How does a binder hold a surface where charged side chains crowd around greasy ones? This site on a bacterial RelE/ParE family toxin, from a type II toxin-antitoxin system, mixes arginines and glutamates with the leucines of a helix. Covering the leucines also means taking water away from nearby charges, which then need other partners.

The binder is a nanobody, and residues are numbered sequentially along each chain. Every structure and binding outcome here is a computational prediction, not a measurement.

Target sequence: MDAEPPKLQARFYRTARGNEPVREWLKSFPKKDKKRIGEDISTIQFGWPVGYPTCRPLAHGIWEARTHLDDVIAQVYFFVAGDTMYLLHGIIKKTQETPKAAIDLARSRKQEIESELAKLRKRLGDKA

Starting nanobody: QVQLVESGGGLVQAGGSLRLSCAASGRTSSLDIMGWFRQAPGKEREIVGAINLWRNVVYYADSVRGRVTISRDYAQNTVYLQMNSLKPEDTAVYYCAALTILGARDDKPPGDFDYWGQGTQVTVSS

Backbone model:
């Protein structure tokens, strides 16, 4: 067990049907590549905030984590709410350009999580 | 049809840490939200934090943000509250609560949950 807790807890975005697309995407990688991606996510969790070249901020509070695999770059989009990083979407990028569709999906999933956070707060009776 | 049992409370010095557990038993597949509330002497019960089990979303009250972490054991329907950097102001009875999928859909009043545990005392000495 780690003696020191991470600065961020990592959680997967979960659809209303209970699927976790990033978790399933990670399972599609060979063990070596999944480990590399997991190590970079862990680095972010323990060292937050983490900047270039591992992470870069995008618009609307979205962050991009990058893991260099042999011939490609794995990109994980996330945002931070309180002490939690939410993993929103993962893609493989053969170039350094970030596809607009991937960012739009991550942003949509962030909005879903923010809506669920607001609902949760109201159910708990916390008006702050 | 669901029973919640808290454990892990006790006496701890200021600056210390404590982990509370909430074990759910019974018809736990219907649970949507599990959360932690606390009530200090002479005060109203207040939220500490909660997790929405379906969407995997967690909320922490501002008064404890940065000092608490909610985690879960998927295999055992157990939710944990890890509390760090404890202050005398954290002294309270801590309650686990759960809201079913049906209860959430019925728009229950804020803070009104379907199931509550018996509470566990946390005392933080100066």
């Amino acid at each position: 067990m780690d003696a020191e807790p991470p600065k961020l807890q990592a959680r997967f975005y979960r659809t209303a049907r209970g699927n976790e697309p990033v978790r399933e995407w990670l399972k599609s990688f060979p063990k070596k590549d999944k480990k590399r991606i997991g190590e970079d996510i862990s680095t972010i969790q323990f060292g937050w905030p983490v900047g270039y070249p591992t992470c870069r901020p995008l618009a609307h509070g979205i962050w991009e984590a990058r893991t260099h695999l042999d011939d490609v770059i794995a990109q994980v989009y996330f945002f931070v709410a309180g002490d939690t990083m939410y993993l929103l979407h993962g893609i493989i990028k053969k170039t350094q350009e970030t596809p607009k569709a991937a960012i739009d999906l991550a942003r949509s999933r962030k909005q879903e999580i923010e809506s669920e956070l607001a609902k949760l707060r109201k159910r708990l009776g916390d008006k702050a | 049809q669901v029973q919640l049992v808290e454990s892990g409370g006790g006496l701890v010095q200021a600056g210390g840490s404590l982990r509370l557990s909430c074990a759910a038993s019974g018809r736990t597949s219907s649970l949507d939200i599990m959360g932690w509330f606390r009530q200090a002497p002479g005060k109203e019960r207040e939220i500490v934090g909660a997790i929405n089990l379906w969407r995997n979303v967690v909320y922490y009250a501002d008064s404890v943000r940065g000092r608490v972490t909610i985690s879960r054991d998927y295999a055992q329907n157990t939710v944990y509250l890890q509390m760090n950097s404890l202050k005398p102001e954290d002294t309270a009875v801590y309650y686990c609560a759960a809201l079913t999928i049906l209860g959430a859909r019925d728009d229950k009043p804020p803070g009104d949950f379907d199931y509550w545990g018996q509470g566990t005392q946390v005392t933080v000495s100066s």

Each step mutates the template, meaning the best design so far, and is compared with it.

## Step 1: CDR1 and CDR2

Should I33->K + L53->K go into affinity maturation? No; the pair seems to undermine predicted binding severely. In the template, binder I33 rests against target L120 and R123, and the backbone of binder L53 hydrogen-bonds to target R14. The variant cannot be placed reliably, perhaps because both lysines bring positive charge toward arginines.

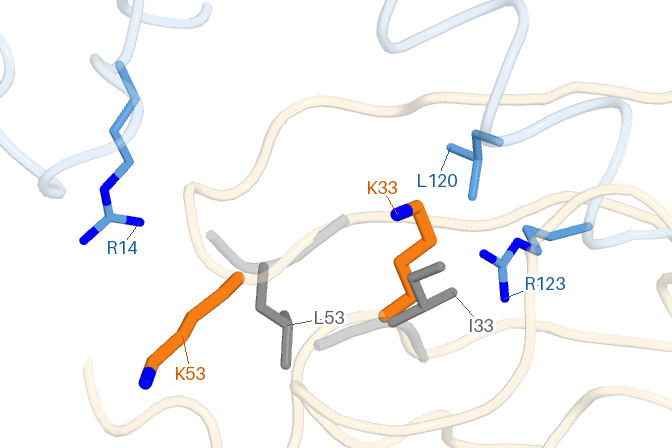
I33->K + L53->K overlaid on the template's pose near target R14, L120 and R123, with old side chains gray, new ones orange and target residues blue. Here and below, any dashes link polar atoms that lie close in one sampled model; the discussion ignores those that don't recur across predictions.

## Step 2: Positions 55 and 113

Is the R55->M + F113->L variant predicted to bind less or more avidly than the template? Far less avidly. Binder R55 forms salt bridges with target E112 and E116, hydrogen-bonds to the R14 backbone and lies against T15 and A16, while binder F113 touches target L124. No dependable complex emerges. Methionine cannot reproduce arginine's polar bonds, a plausible but unisolated cause.

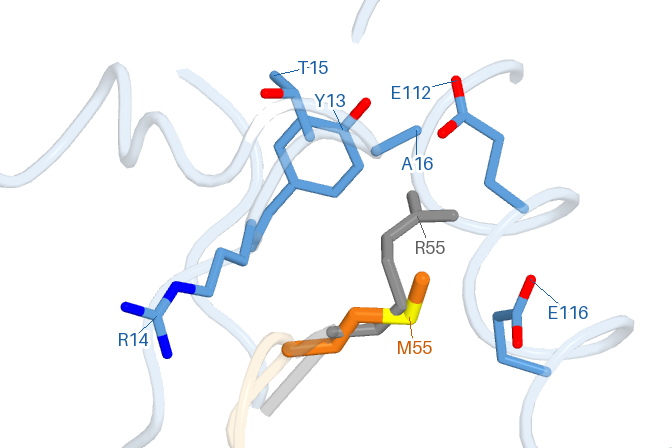
R55->M overlaid on the template's pose near target R14, E112 and E116.

## Step 3: Position 108

If we introduce K108->R, should we expect the binder to improve? No, expect a steep decline. Binder K108, in CDR3, only grazes target R123, and arginine keeps its charge, yet the variant's placement becomes uncertain. The contacts do not explain this.

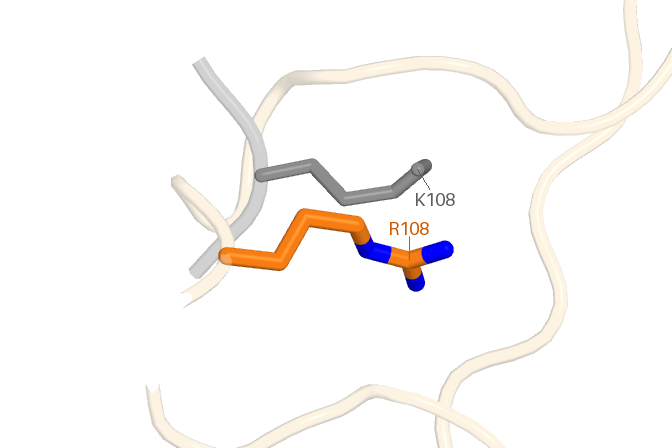
K108->R overlaid on the template's pose, with no target residue near enough to draw.

## Step 4: Within CDR2

True or false: N56->K + Y59->V changes binding very little? False; predicted binding deteriorates sharply. Binder N56 hydrogen-bonds to target R11 and the F12 backbone. Binder Y59 spreads over target L120, R121 and L124 and hydrogen-bonds to D126. The variant has no trustworthy pose; lysine may repel R11, and valine lacks tyrosine's reach and hydroxyl.

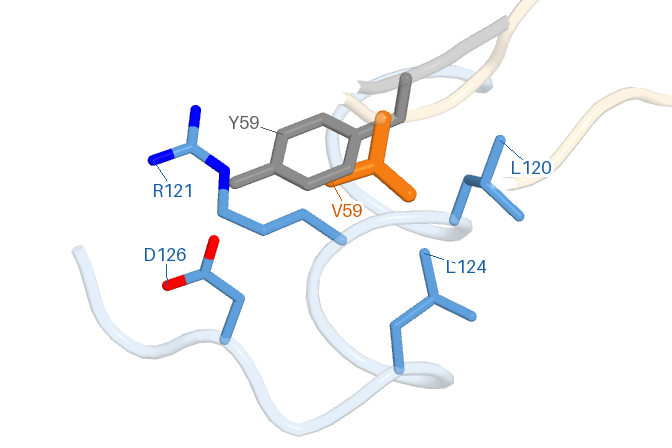
Y59->V overlaid on the template's pose near target L120, R121, L124 and D126.

## Step 5: Positions 55 and 104

Should R55->D + A104->D go into affinity maturation? No; predicted binding suffers badly. The binding arrangement is left unresolved. Aspartate at binder position 55 would face target E112 and E116 with their own charge, a likely liability. Binder A104 only brushes target R123, and its mutation's share is unknown.

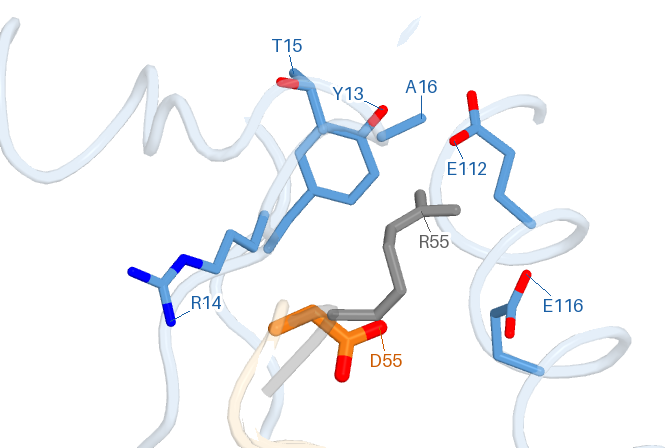
R55->D overlaid on the template's pose near target R14, E112 and E116.

## Step 6: Position 57

Does V57->I make the nanobody less or more avid? It is predicted to bind about equally well. Binder V57 nestles against target E116 and L117, and the longer isoleucine also reaches I113. There is apparently room for the extra carbon but little reward, and the template stays unchanged.

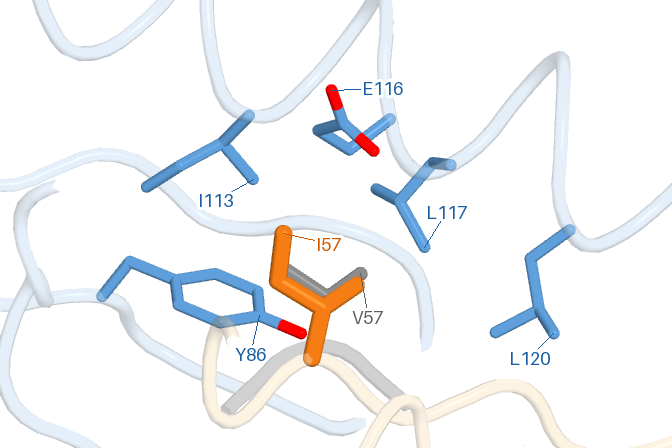
V57->I beside target I113, E116 and L117.

## Step 7: Tyrosine substitutions

Should we expect improvement from R55->Y + F113->Y? No, expect a large decline, with no reliable fit to the target. Tyrosine cannot replace binder R55's salt bridges, and at binder position 113 it adds a hydroxyl near greasy target L124. Every replacement of R55 has fared badly, though always with a companion mutation.

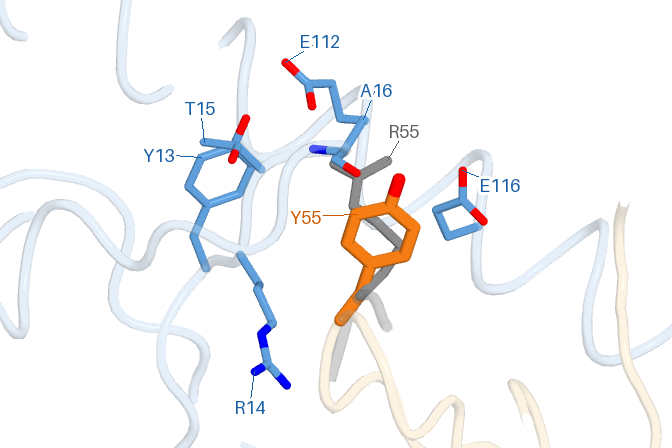
R55->Y overlaid on the template's pose near target R14, E112 and E116.

## Step 8: Positions 51 and 99

True or false: I51->V + L99->I leaves binding much as it is? False; predicted binding falls a long way. Binder I51 and L99 make only glancing contact with target R11 and R123, respectively. Both mutations are chemically mild, and the contacts offer no reason why the complex becomes uncertain.

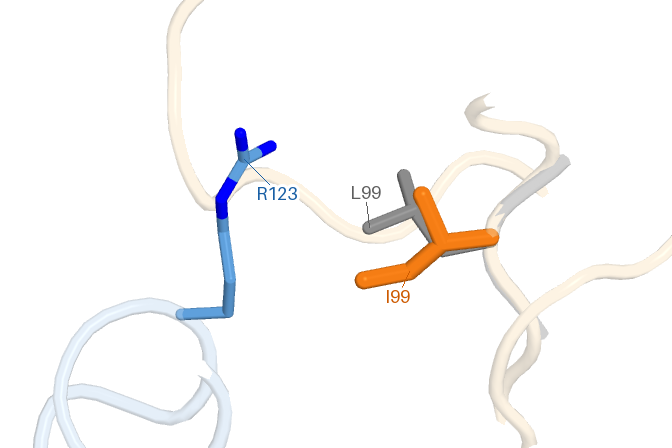
L99->I overlaid on the template's pose near target R123.

## Step 9: Within CDR3

Does G103->W + P110->Q belong in affinity maturation? No; it seems to weaken predicted binding greatly. The backbone of binder G103 hydrogen-bonds to target R123, whereas tryptophan finds no lasting contact. Binder Q110 comes closer than proline to target K122 and G125 and bonds to the K122 backbone. That gain may be outweighed by a reshaped loop, since glycine and proline both govern backbone geometry.

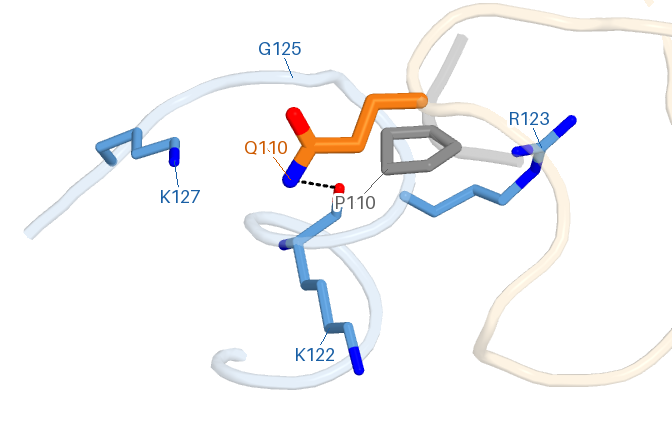
P110->Q beside target K122, R123 and G125.

## Step 10: Positions 57 and 103

Is V57->P + G103->M expected to bind less or more avidly than the template? Much less avidly, and without a credible pose. Proline may distort CDR2 where binder V57 meets target E116 and L117. Methionine again puts bulk on binder G103, possibly disturbing its backbone bond to target R123.

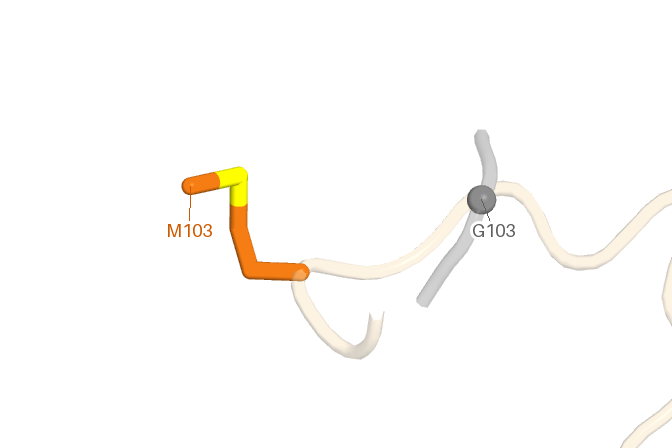
G103->M overlaid on the template's pose, with no target residue near enough to draw.

## Step 11: Positions 57 and 59

If we introduce V57->M + Y59->F, should the binder improve? No, expect a decline. Binder M57 reaches target I113, as isoleucine did. Binder F59 keeps tyrosine's packing but has no hydroxyl for target D126, and binder R55 loses hold of target E116. The missing hydrogen bond is a reasonable suspect, though methionine may contribute.

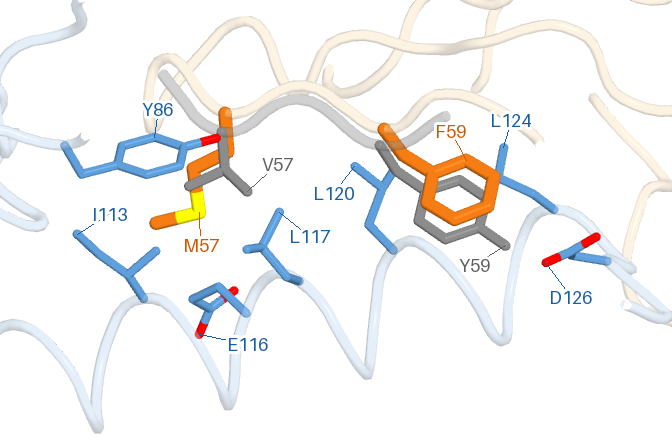
V57->M + Y59->F beside target I113, E116, L117, L124 and D126.

## Step 12: Positions 56 and 57

True or false: N56->D + V57->I changes binding very little? False; predicted binding improves. Binder D56 trades asparagine's hydrogen bonds for a salt bridge with target R11, despite lying near the negative target E20, and binder I57 again reaches target I113. The binder's L53 bond to target R14 and R55 bridge to target E116 drop out.

Since V57->I alone made little difference, the new charge pair probably supplies the gain. Both mutations enter the template.

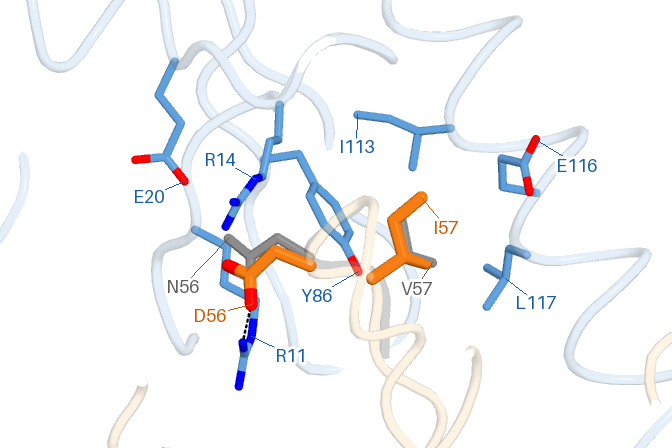
N56->D + V57->I beside target R11, E20, I113 and L117.

## Step 13: Position 99

Should L99->D go into affinity maturation? Yes; it seems to boost predicted binding. Binder L99 merely leans on target R123, while aspartate forms a salt bridge with it. Binder D32 and I33 also engage that arginine, and binder R55 regains target E116. This lone mutation suggests that R123 prefers an opposite charge here to a hydrocarbon, and it joins the template.

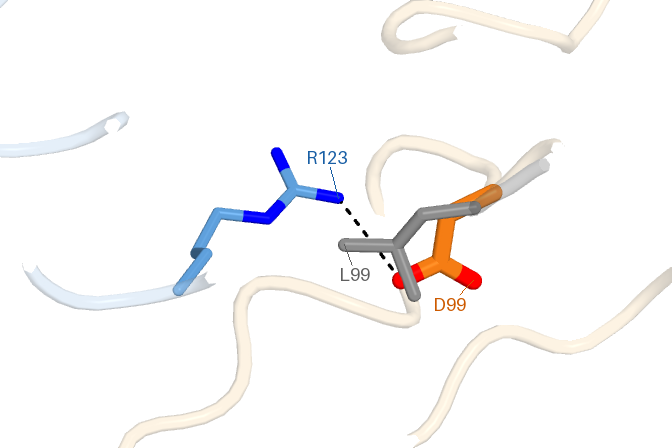
L99->D beside target R123.

## Step 14: Positions 58 and 110

Is V58->L + P110->D predicted to bind less or more avidly? Less avidly. Binder L58 keeps its backbone bond to target Y86 and its contact with R11, but trades T84 for Q9. Binder D110 gains a salt bridge to target K122, where proline had only a light touch. The contacts leave the decline unexplained, though losing valine's fit or proline's rigidity might outweigh the bridge.

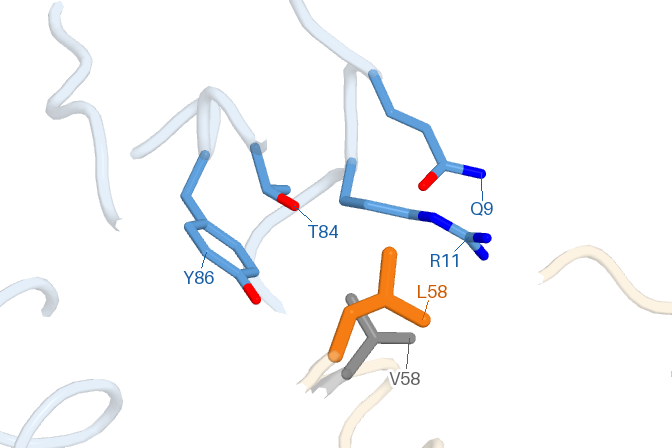
V58->L beside target Q9, R11, T84 and Y86.

## Step 15: Positions 54 and 113

Should we expect W54->S + F113->V to improve the binder? No, expect no meaningful change, so the template stands. Binder S54 keeps the backbone bond to target R14, suggesting that tryptophan's ring is dispensable. Binder V113 no longer reaches target L124, and Y59 also leaves it, but framework F37 moves in, perhaps compensating. Binder R55's bridge to target E116 lapses.

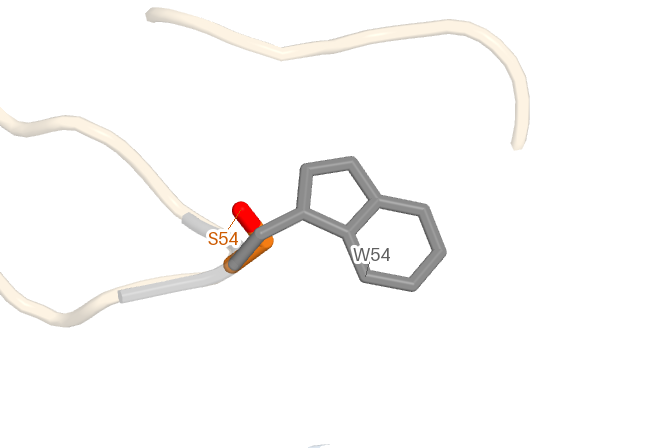
W54->S, with no target residue near enough to draw.

## Step 16: Positions 33 and 59

True or false: I33->W + Y59->I has little effect on binding? False; predicted binding deteriorates. Binder W33 adds target L124 to isoleucine's contacts, but binder I59 gives up target L117, L124 and D126. Around target R123, binder D32 and G111 let go while P109, D112 and F113 engage. Tyrosine's lost reach and hydroxyl may matter, as may crowding by tryptophan.

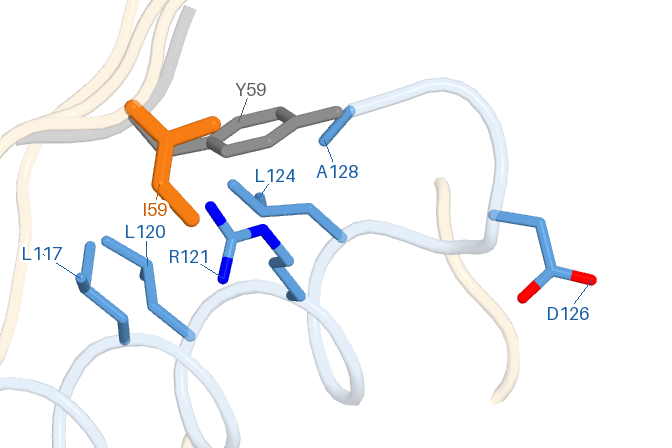
Y59->I beside target L117, L120, R121, L124 and D126.

## Step 17: Positions 33 and 100

Should I33->R + T100->A go into affinity maturation? No; it seems to undermine predicted binding. Binder R33 still touches target L120 and R123 but now sets its charge against that arginine, a likely repulsion. Binder A100 loses threonine's backbone bond to target R123. Other CDR3 residues engage R123, but the binder's D32 bridge to it and R55 bridge to target E116 vanish.

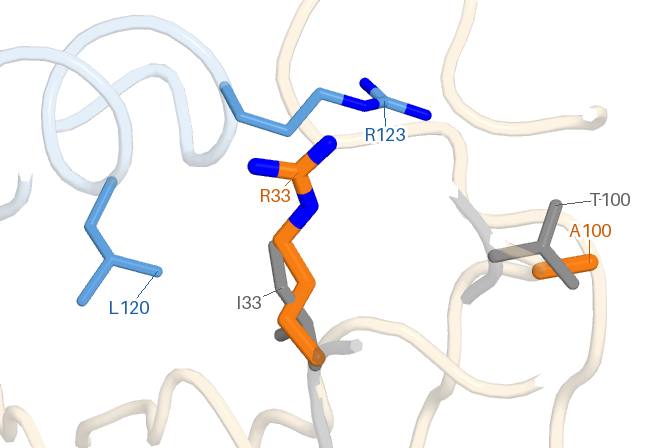
I33->R + T100->A beside target L120 and R123.

## Step 18: CDR2 and CDR3

Is W54->R + F113->L expected to bind less or more avidly than the template? More avidly, and both mutations are kept. Binder R54 preserves the backbone bond to target R14. Binder L113 withdraws from target L124, which binder F37 now covers, while binder L102 meets target L120 and binder G103 bonds to the target's K119 backbone. Binder D32 and R55 lose their bridges to target R123 and E116, and binder Y59 leaves target L120.

A smaller residue at position 113 may let CDR3 resettle, but the similar arrival of F37 in step 15 brought no gain, so neither mutation can claim the credit. Leucine's acceptance here does make R55->M the likelier culprit in step 2.

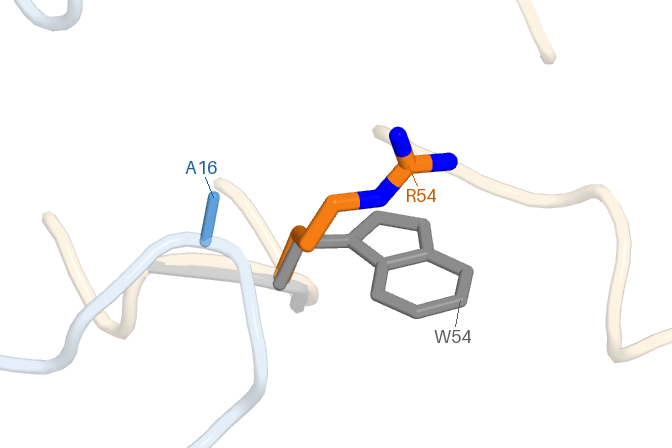
W54->R beside target A16.

## The resulting design

The best design overall carries W54->R + N56->D + I57 from V57->I in CDR2, and L99->D + F113->L in CDR3. It is predicted to bind far better than the starting nanobody, with a confidently modelled interface.

Final sequence: QVQLVESGGGLVQAGGSLRLSCAASGRTSSLDIMGWFRQAPGKEREIVGAINLRRDIVYYADSVRGRVTISRDYAQNTVYLQMNSLKPEDTAVYYCAADTILGARDDKPPGDLDYWGQGTQVTVSS

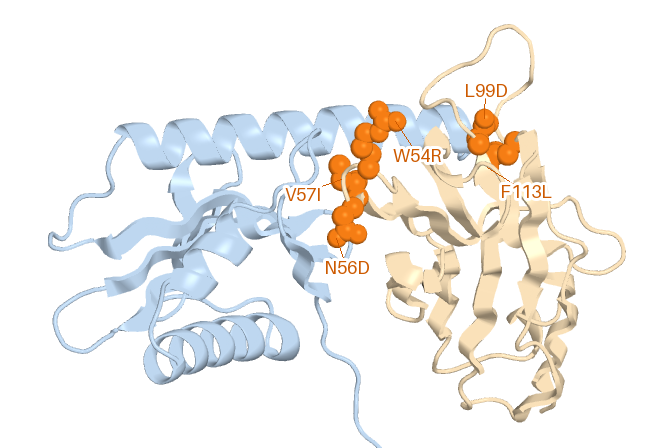
The whole final complex, with the target pale blue, the binder pale orange and side chains that differ from the start as orange spheres.

## What does this target want from a binder?

The predictions favor opposite charges at specific places: aspartate at binder position 56 for target R11, aspartate at 99 for target R123, and arginine at 55 for target E112. The bridge from binder R55 to target E116 appears expendable.

On the helix, they favor moderately sized hydrophobic residues: binder I33 and L102 against target L120, isoleucine or valine at binder position 57 against target L117, and binder F37, I47 and A50 around target L124. Binder Y59 offers both a ring for packing and a hydroxyl for target D126. Backbone bonds complete the interface, from binder V58 and framework residues to the target's strands, and from CDR3 to target K119 and R123. Binder positions 54 and 113 accept varied side chains.

The predictions discourage positive charge at binder positions 33 and 56, bulk at 103, and replacing R55, Y59 or P110, although all of this evidence comes from paired mutations. An added salt bridge does not ensure better predicted binding, and even a swap as mild as K108->R can cost a great deal.